# An antibody against the WGR domain of chicken PARP1

The starting design was an antibody Fv that sat against a helix and neighbouring loops of its target, the WGR domain of chicken poly [ADP-ribose] polymerase 1.

Target: SAHVFEKGGKIFSATLGLVDIVKGTNSYYKLQLLEDDRESRYWVFRSWGRVGTVIGSNKLEQMPSKEDAVEHFLNLYEEKTGNSWHSKNFTKYPKKF

Starting design: VH: EVQLVESGGGLVQPGRSLRLSCTASGFKLDHKVMDWVRQAPGKGLEWVAEIQLKLAGNHTEYAESVKGRFTISRDDSKSIVYLQMNSLRTEDTALYYCTRRRLYVVRGLFNYALAVWGKGTTVTVSS VL: DIQMTQSPSSVSASVGDRVTITCRASQSIGSLLNWYQQKPGKAPKLLIYKASTLQSGVPSRFSGSGSGTDFTLTISSLQPEDFASYFCQQGLNRALTFGGGTKVEME

Predicted starting complex, target first:
């Protein structure tokens, strides 16, 4: 089986929400970097949808290396939030989680 | 705005050393894979070196033509990537670009590309 | 290392022409090929990634196709700003390799 990757005191897991009061939507986005319990294998897991509905999907991508998995996780986080993973201050951007 | 600005180029004699610097702005360097690419006068592009993001261990890779002579490094606190070039040869003469690598992931495909480029700094190695 | 062979090395063309540039990999790279545009005196910029996906801001007259070992960049109707050099690059291996380039110049 697999577990969430940890390094430098950081747990590579984020659960993000986006509320649009005008449209009346409440969206979620879950992002995790997973490491195999025994072998050097890595995945990036994503789950997204509308809170309280059946609307949503997920994706599990096996990565070629730890380095690629970390990069993909960081790129996805930045894409969805507009923030760097290691940012000390989180800035909320329009239309982003 | 994301920018890469190279410096440290110049005219040097064969056998000597030179250190190039690349100052990054508009992003956190320690989250990015960075590369050096060179272009000899009137020639195409040649990849030189790669340094992995800090979080993944700062592993480095080099083109065979420079292995053992060049060293890529980074100082994330200053937002600078370096290329230490030792034992320079005339064939190292080129415009040297600092680049930011991007991994594009779609449907299990993993594509390495160079998404951001600096303006370059010129290195001329001649007697 | 994966060798990239690009042809032609240069093309003389006029505004409005259809221009086709080819790139061949020494082994199969699937769809993992990138194209760059380099205008005279400027740094390259990423034009197309993963063989056929246009980078943001790239005009639709540019298109890419191919898989395996053979790839094509097409400019459907050449514009004055398209006179430049174009480079392919295999994106499969971390040790990147580029084609020799194709210079598209005014006839």
């Amino acid at each position: 089986s697999a577990h969430v990757f940890e390094k430098g005191g950081k747990i590579f897991s984020a659960t993000l929400g986006l509320v649009d009061i005008v449209k009346g939507t409440n969206s979620y986005y879950k992002l995790q970097l997973l490491e195999d319990d025994r072998e050097s294998r890595y995945w990036v897991f994503r789950s997204w949808g509308r809170v309280g509905t059946v609307i949503g999907s997920n994706k599990l991508e096996q990565m070629p290396s730890k380095e690629d998995a970390v990069e993909h996780f960081l790129n996805l986080y930045e894409e969805k939030t507009g923030n760097s993973w290691h940012s000390k201050n989180f800035t909320k951007y329009p239309k982003k989680f | 705005e994301v920018q890469l600005v190279e410096s440290g180029g110049g005219l040097v004699q064969p056998g000597r050393s030179l250190r190039l610097s690349c100052t990054a702005s508009g992003f956190k360097l320690d989250h990015k894979v960075m590369d050096w690419v060179r272009q000899a006068p009137g020639k195409g592009l040649e990849w030189v070196a790669e340094i992995q993001l800090k979080l993944a261990g700062n592993h480095t890779e080099y083109a065979e033509s420079v292995k053992g002579r060049f060293t890529i490094s980074r100082d994330d606190s200053k937002s600078i990537v370096y290329l230490q070039m030792n034992s320079l040869r005339t064939e190292d003469t080129a415009l040297y670009y600092c680049t930011r690598r991007r991994l594009y992931v779609v449907r299990g495909l993993f594509n390495y590309a160079l998404a951001v480029w600096g303006k370059g700094t010129t290195v001329t190695v001649s007697s | 290392d994966i060798q990239m062979t690009q042809s032609p090395s240069s093309v003389s063309a006029s505004v409005g022409d259809r221009v086709t540039i080819t790139c061949r990999a020494s082994q199969s790279i699937g769809s993992l090929l990138n194209w760059y545009q380099q205008k005279p005196g400027k740094a390259p910029k990423l034009l197309i990634y993963k063989a056929s996906t246009l980078q943001s801001g790239v005009p639709s007259r540019f298109s890419g196709s191919g898989s395996g070992t053979d790839f094509t960049l097409t400019i459907s109707s050449l514009q004055p700003e398209d006179f430049a050099s174009y480079f392919c690059q295999q994106g499969l291996n971390r040790a990147l390799t580029f084609g020799g380039g194709t210079k598209v110049e005014m006839e």

Binder residues are marked HC or LC for the heavy or light chain, and unmarked residues are the target's. Numbering is sequential along each chain.

HC Leu53 and HC Leu103 lay along the acidic helix, while HC Lys32 and LC Arg94 formed salt bridges with Glu78 and Asp68, respectively. On one flank, HC His31 met His86; on the other, HC Phe110 covered Met63 and Pro64. Every structure here, like every gain, loss or tie, was computed rather than measured.

## 1. HC positions 31 and 56

We begin with HC His31 to Asp and HC Ala56 to Leu. Predicted affinity was far higher, making this the current lead. HC Asp31 hydrogen-bonded to Ser84 and His86, despite the like charge of nearby Glu78. Where alanine had met only Glu67, the larger leucine also reached Lys66 and Val70. Either edit, or both, could explain the gain.

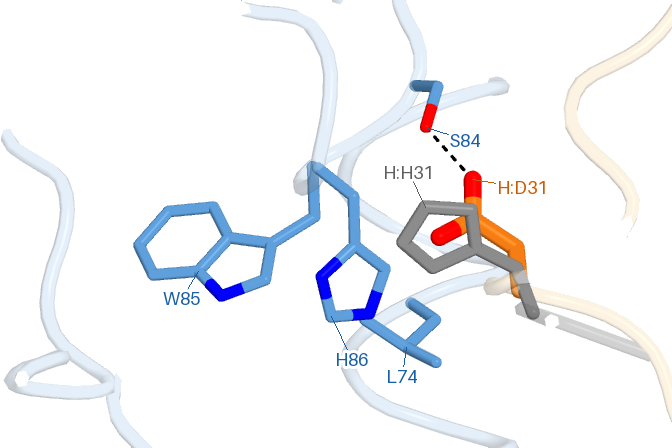
HC His31 to Asp beside Ser84 and His86, with the old side chain gray, the new orange and target residues blue. Here and below, any dashes link polar atoms that lie close in one sampled model; the text follows the consensus of the predictions, so the two can differ.

## 2. HC positions 30, 31 and 55

With HC Asp30 to Gln, HC Asp31 to Glu and HC Leu55 to Val, the modelled interaction got slightly stronger, and all three were kept. The longer glutamate reached Leu74 and the backbone of Trp85 and His86. The glutamine stayed against His86, while the valine retained Lys7 but gave up Phe12.

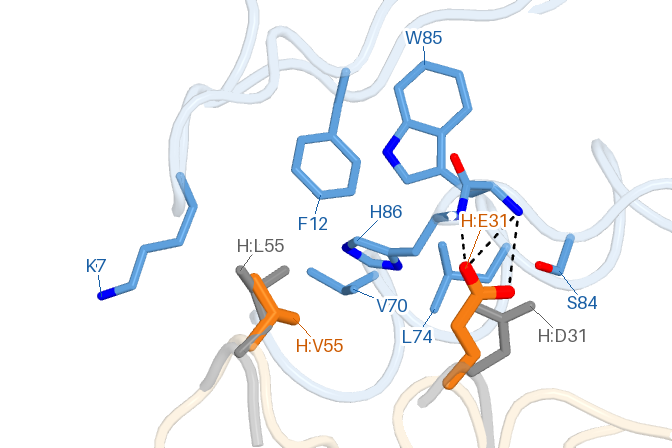
HC Asp31 to Glu and HC Leu55 to Val, with Lys7, Phe12 and His86.

## 3. HC positions 28, 31 and 55

Next came HC Lys28 to Thr, HC Glu31 to Asp and HC Val55 to Leu, a design slightly inferior by the score to the current lead. The leucine regained Phe12, but the threonine lost Ser87 and the aspartate lacked glutamate's backbone bonds. The LC Arg94 salt bridge also disappeared.

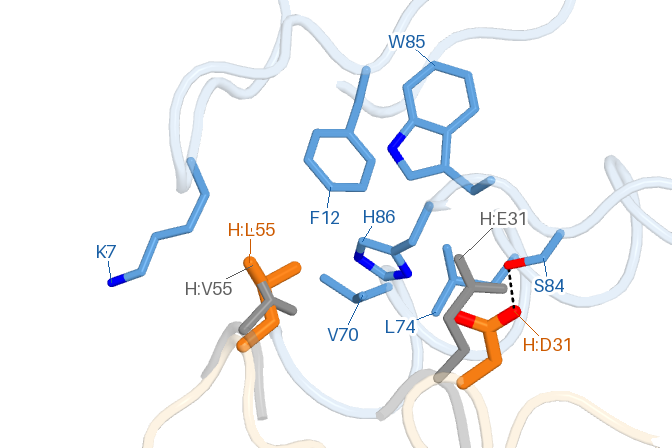
HC Glu31 to Asp and HC Val55 to Leu, with Phe12, Ser84 and His86.

## 4. HC positions 31 and 110

Pairing HC Glu31 to Asp with HC Phe110 to Pro left predicted affinity slightly lower. The aspartate hydrogen-bonded to Ser84 and His86 without glutamate's broad packing, and the proline traded Met63 for Asp68. Reduced nonpolar contact may have been the cost.

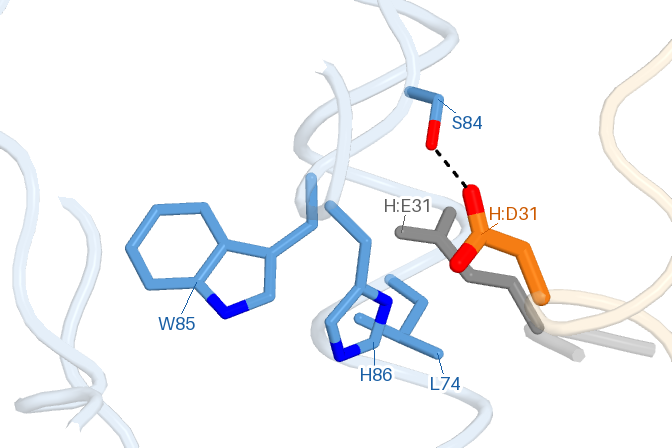
HC Glu31 to Asp near Ser84, Trp85 and His86.

## 5. HC positions 28 and 31

The design with HC Lys28 to Thr and HC Glu31 to Asp was predicted to bind more tightly, and became the current lead. The threonine hydrogen-bonded to Ser84. This time the aspartate bonded to the backbone of Trp85 and His86, plausibly because backbone amides suit a carboxylate.

HC Val55 also gained contact with His86. Notice that design 3 differed only in having leucine there, so valine was preferred in this setting.

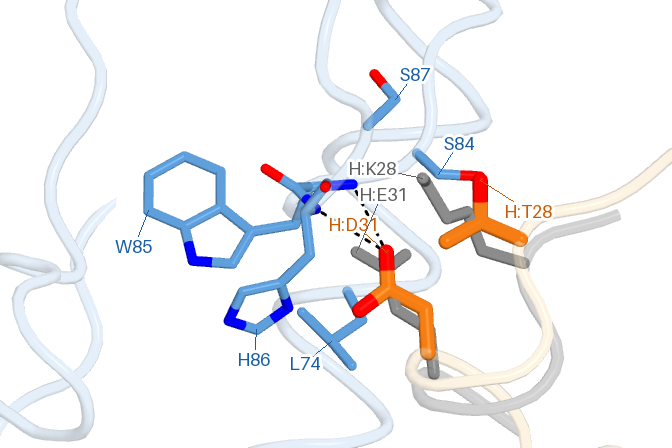
HC Glu31 to Asp and HC Lys28 to Thr along Ser84 to Ser87.

## 6. HC positions 101 and 102

In the third heavy-chain loop, HC Arg101 to Tyr and HC Arg102 to Met made the modelled interaction weaker. The tyrosine rested against Glu71 and the methionine kept Asn75, but HC Leu103 lost its backbone bond to Asn75. Removing two positive charges beside an acidic helix may also have hurt, since charges attract even without a salt bridge.

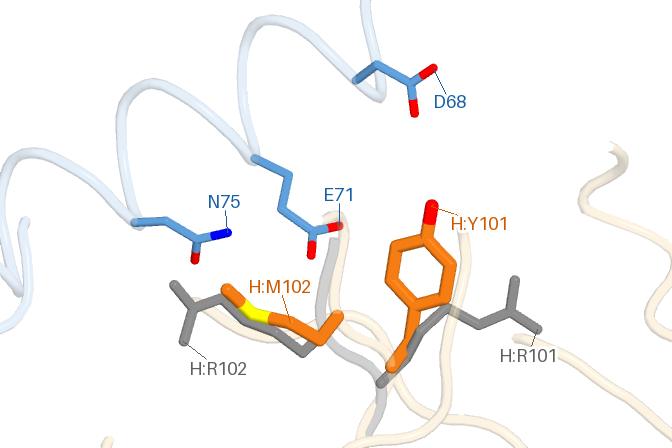
HC Arg101 to Tyr and HC Arg102 to Met, with Asp68, Glu71 and Asn75.

## 7. HC positions 33 and 56

After HC Val33 to Tyr and HC Leu56 to His, predicted affinity was far lower. Yet the tyrosine added hydrogen bonds to Glu67 and Asp68, and the histidine kept leucine's partners. HC Asp31, however, lost its bonds to the target backbone. Perhaps the bulky ring displaced the first heavy-chain loop, or histidine suited Val70 poorly.

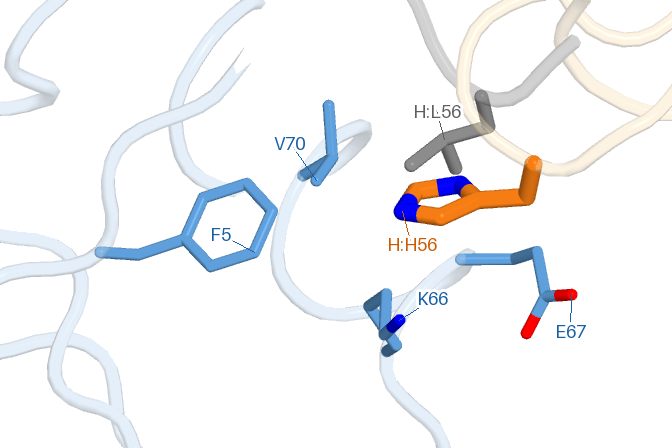
HC Leu56 to His beside Lys66, Glu67 and Val70.

## 8. HC positions 59 and 103

HC His59 to Arg and HC Leu103 to Lys gave a design far inferior by the score. The histidine had only grazed Glu67, whereas the leucine had lain against Asp68 and Glu71, its backbone bonding to Glu71 and Asn75. The new complex could not be modelled reliably, but adding positive charge near this acidic helix was evidently not enough.

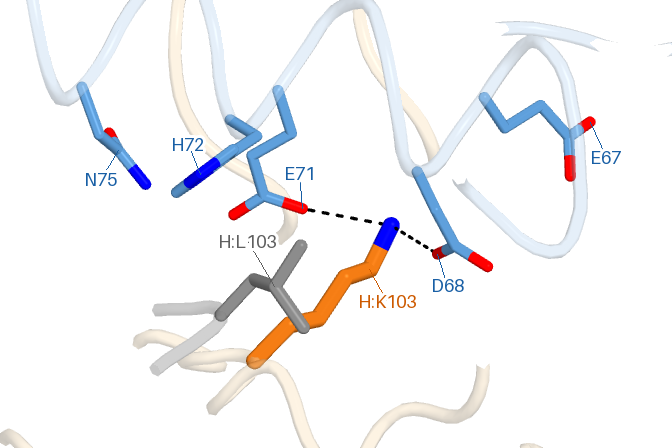
HC Leu103 to Lys, with Asp68, Glu71 and Asn75.

## 9. HC positions 55 and 103

With HC Val55 to Ser and HC Leu103 to Gln, the antibody was predicted to bind far more weakly. Both edits made a nonpolar contact residue polar, one at Lys7 and His86, the other at the helix. Lost packing is a reasonable guess, though no dependable structure emerged to check it.

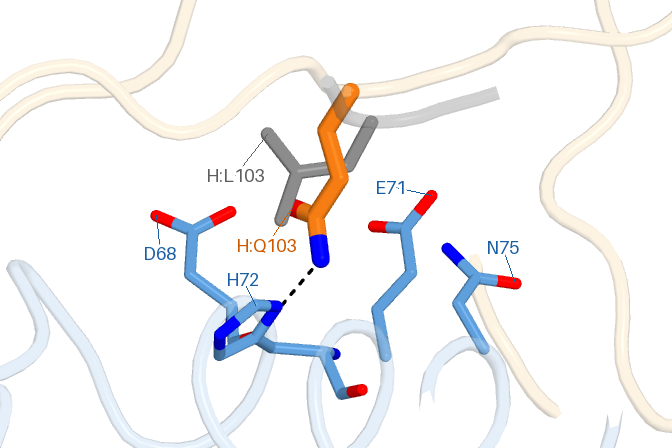
HC Leu103 to Gln, with Asp68, Glu71 and His72.

## 10. HC positions 28, 53 and 55

This design combined HC Thr28 to Met, HC Leu53 to His and HC Val55 to Asp, and the modelled interaction got much weaker. The histidine bonded to the helix backbone and the new aspartate to His86, but both put polar groups against nonpolar Val70, possibly at a cost in shedding water. The methionine lacked threonine's bond to Ser84, and HC Asp31 let go of the target backbone.

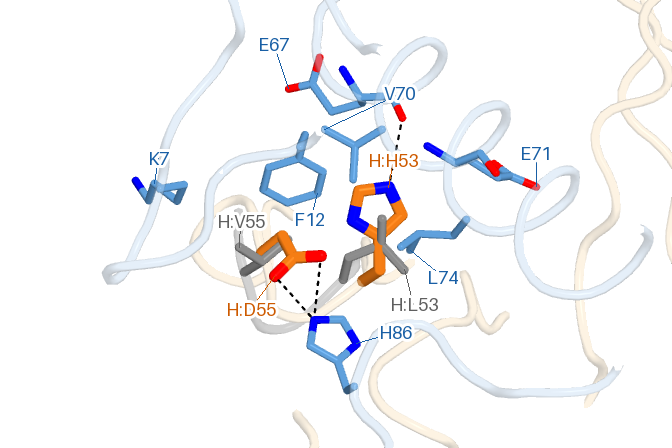
HC Leu53 to His and HC Val55 to Asp, with Phe12, Val70, Leu74 and His86.

## 11. HC positions 53 and 103

For HC Leu53 to Met with HC Leu103 to Asn, predicted affinity was much lower. Between them, the leucines had covered Asp68, Val70, Glu71 and Leu74. The antibody's placement became uncertain, so contacts could not tell us which edit mattered more.

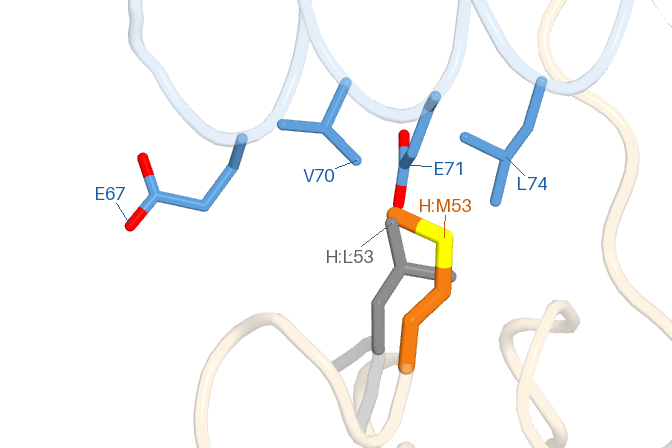
HC Leu53 to Met, with Val70, Glu71 and Leu74.

## 12. HC positions 52, 55 and 110

HC Gln52 to His, HC Val55 to Asn and HC Phe110 to Val were together inferior by the score. The histidine kept Glu67, the asparagine swapped packing for a hydrogen bond to His86, and the smaller valine no longer reached Met63. HC Asp31 again lost its backbone partners and sat near Glu78, which may have contributed.

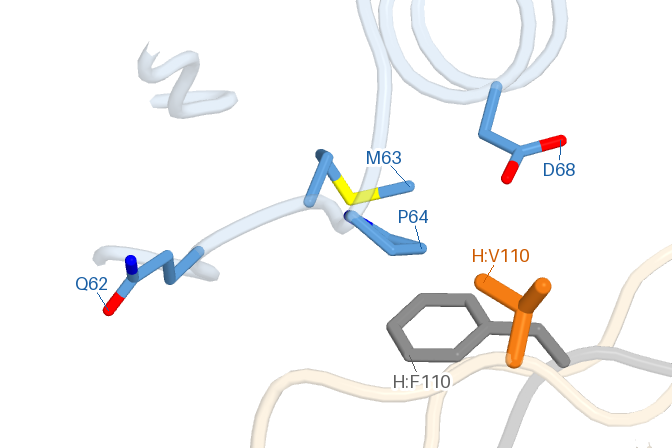
HC Phe110 to Val near Met63 and Pro64.

## 13. HC positions 33 and 103

Changing HC Val33 to Ser and HC Leu103 to Phe made the modelled interaction far weaker. The valine had scarcely met Glu71, while the leucine had been central. A rigid ring may not fit where leucine did, but without a trustworthy pose that remained conjecture.

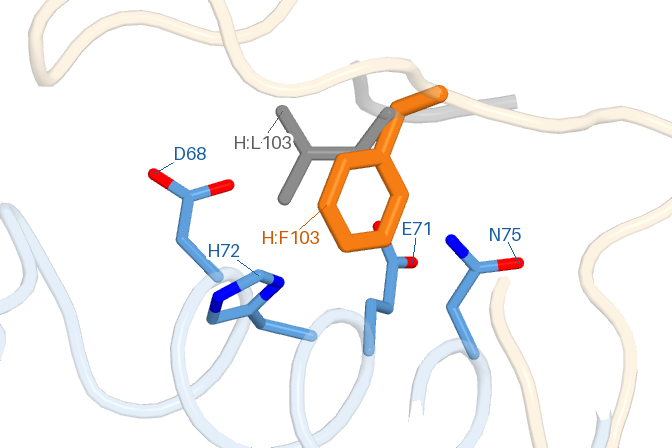
HC Leu103 to Phe, with Asp68, Glu71 and His72.

## 14. HC positions 32 and 53

A design carrying HC Lys32 to Arg and HC Leu53 to His was predicted to bind much more weakly. The arginine preserved the Glu78 salt bridge and added a bond to Asn75. The histidine bonded to the Glu67 backbone, while HC Val55 shifted off Lys7 and His86. As in design 10, a polar ring may have been a poor match for Val70 and Leu74.

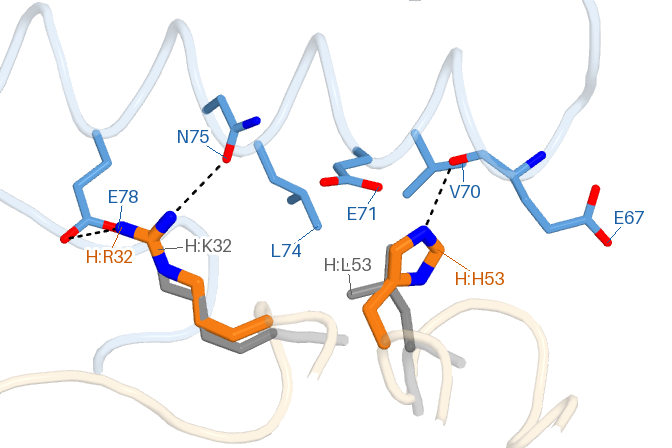
HC Leu53 to His and HC Lys32 to Arg, with Val70, Leu74 and Glu78.

## 15. HC positions 55 and 110

With HC Val55 to Ile and HC Phe110 to Pro, predicted affinity was about unchanged, and the current lead stayed. The isoleucine exchanged His86 for Phe12. The proline left Met63 for Asp68, but HC Val105 picked up Met63, perhaps compensating.

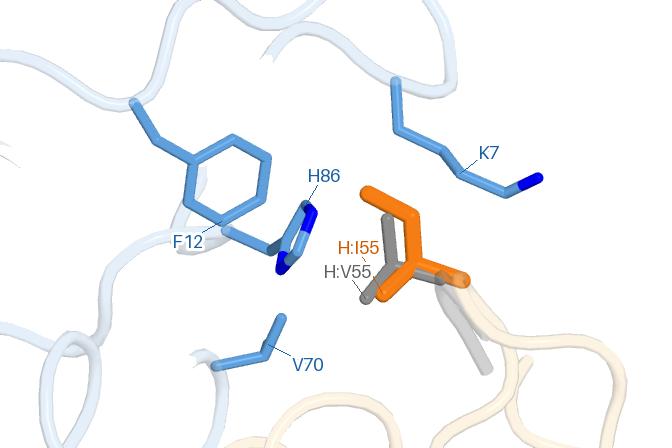
HC Val55 to Ile among Lys7, Phe12 and His86.

## 16. HC position 110 and LC position 95

HC Phe110 to Pro alongside LC Ala95 to Pro was slightly inferior by the score. HC Pro110 again exchanged Met63 for Asp68. Neither residue at LC 95 made steady target contact, but neighbouring LC Arg94 lost its salt bridge, possibly because proline constrained the loop.

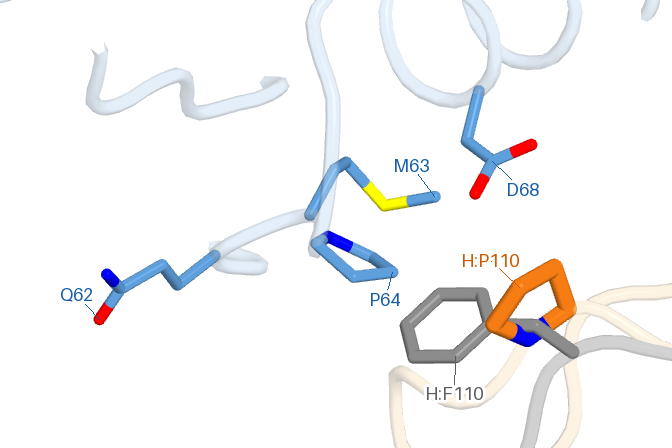
HC Phe110 to Pro, with Met63, Pro64 and Asp68.

## What the predictions favored

Design 5 was the best overall, with predicted affinity far higher than at the start and a confidently modelled interface. Its changed residues were HC Thr28, HC Gln30, HC Asp31, HC Val55 and HC Leu56.

Final design: VH: EVQLVESGGGLVQPGRSLRLSCTASGFTLQDKVMDWVRQAPGKGLEWVAEIQLKVLGNHTEYAESVKGRFTISRDDSKSIVYLQMNSLRTEDTALYYCTRRRLYVVRGLFNYALAVWGKGTTVTVSS VL: DIQMTQSPSSVSASVGDRVTITCRASQSIGSLLNWYQQKPGKAPKLLIYKASTLQSGVPSRFSGSGSGTDFTLTISSLQPEDFASYFCQQGLNRALTFGGGTKVEME

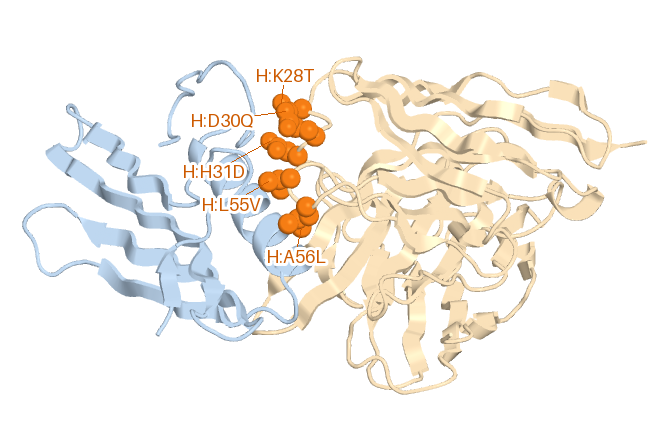
The final complex, with the target pale blue, the binder pale orange and side chains differing from the start as orange spheres.

So what did this target want? Edits came in groups, so most preferences are inferences. Along the helix, the predictions favored leucines at HC 53, HC 56 and HC 103, bordered by positive charge from HC Lys32, LC Arg94 and the arginines at HC 101 and HC 102. HC Tyr112 added a hydrogen bond to Asp68.

At the loop from Ser84 to His86, they favored short hydrogen-bonding side chains, HC Thr28 and HC Asp31. HC 55 suited a branched nonpolar residue such as valine, and HC Phe110 covered Met63 and Pro64, although designs with proline there lost little or nothing.

The predictions argued against replacing HC Leu53 or HC Leu103, making HC 55 polar, removing the arginine pair, or combining bulk at HC 33 with histidine at HC 56. Extra hydrogen bonds did not rescue designs that put polar groups against the target's nonpolar patch.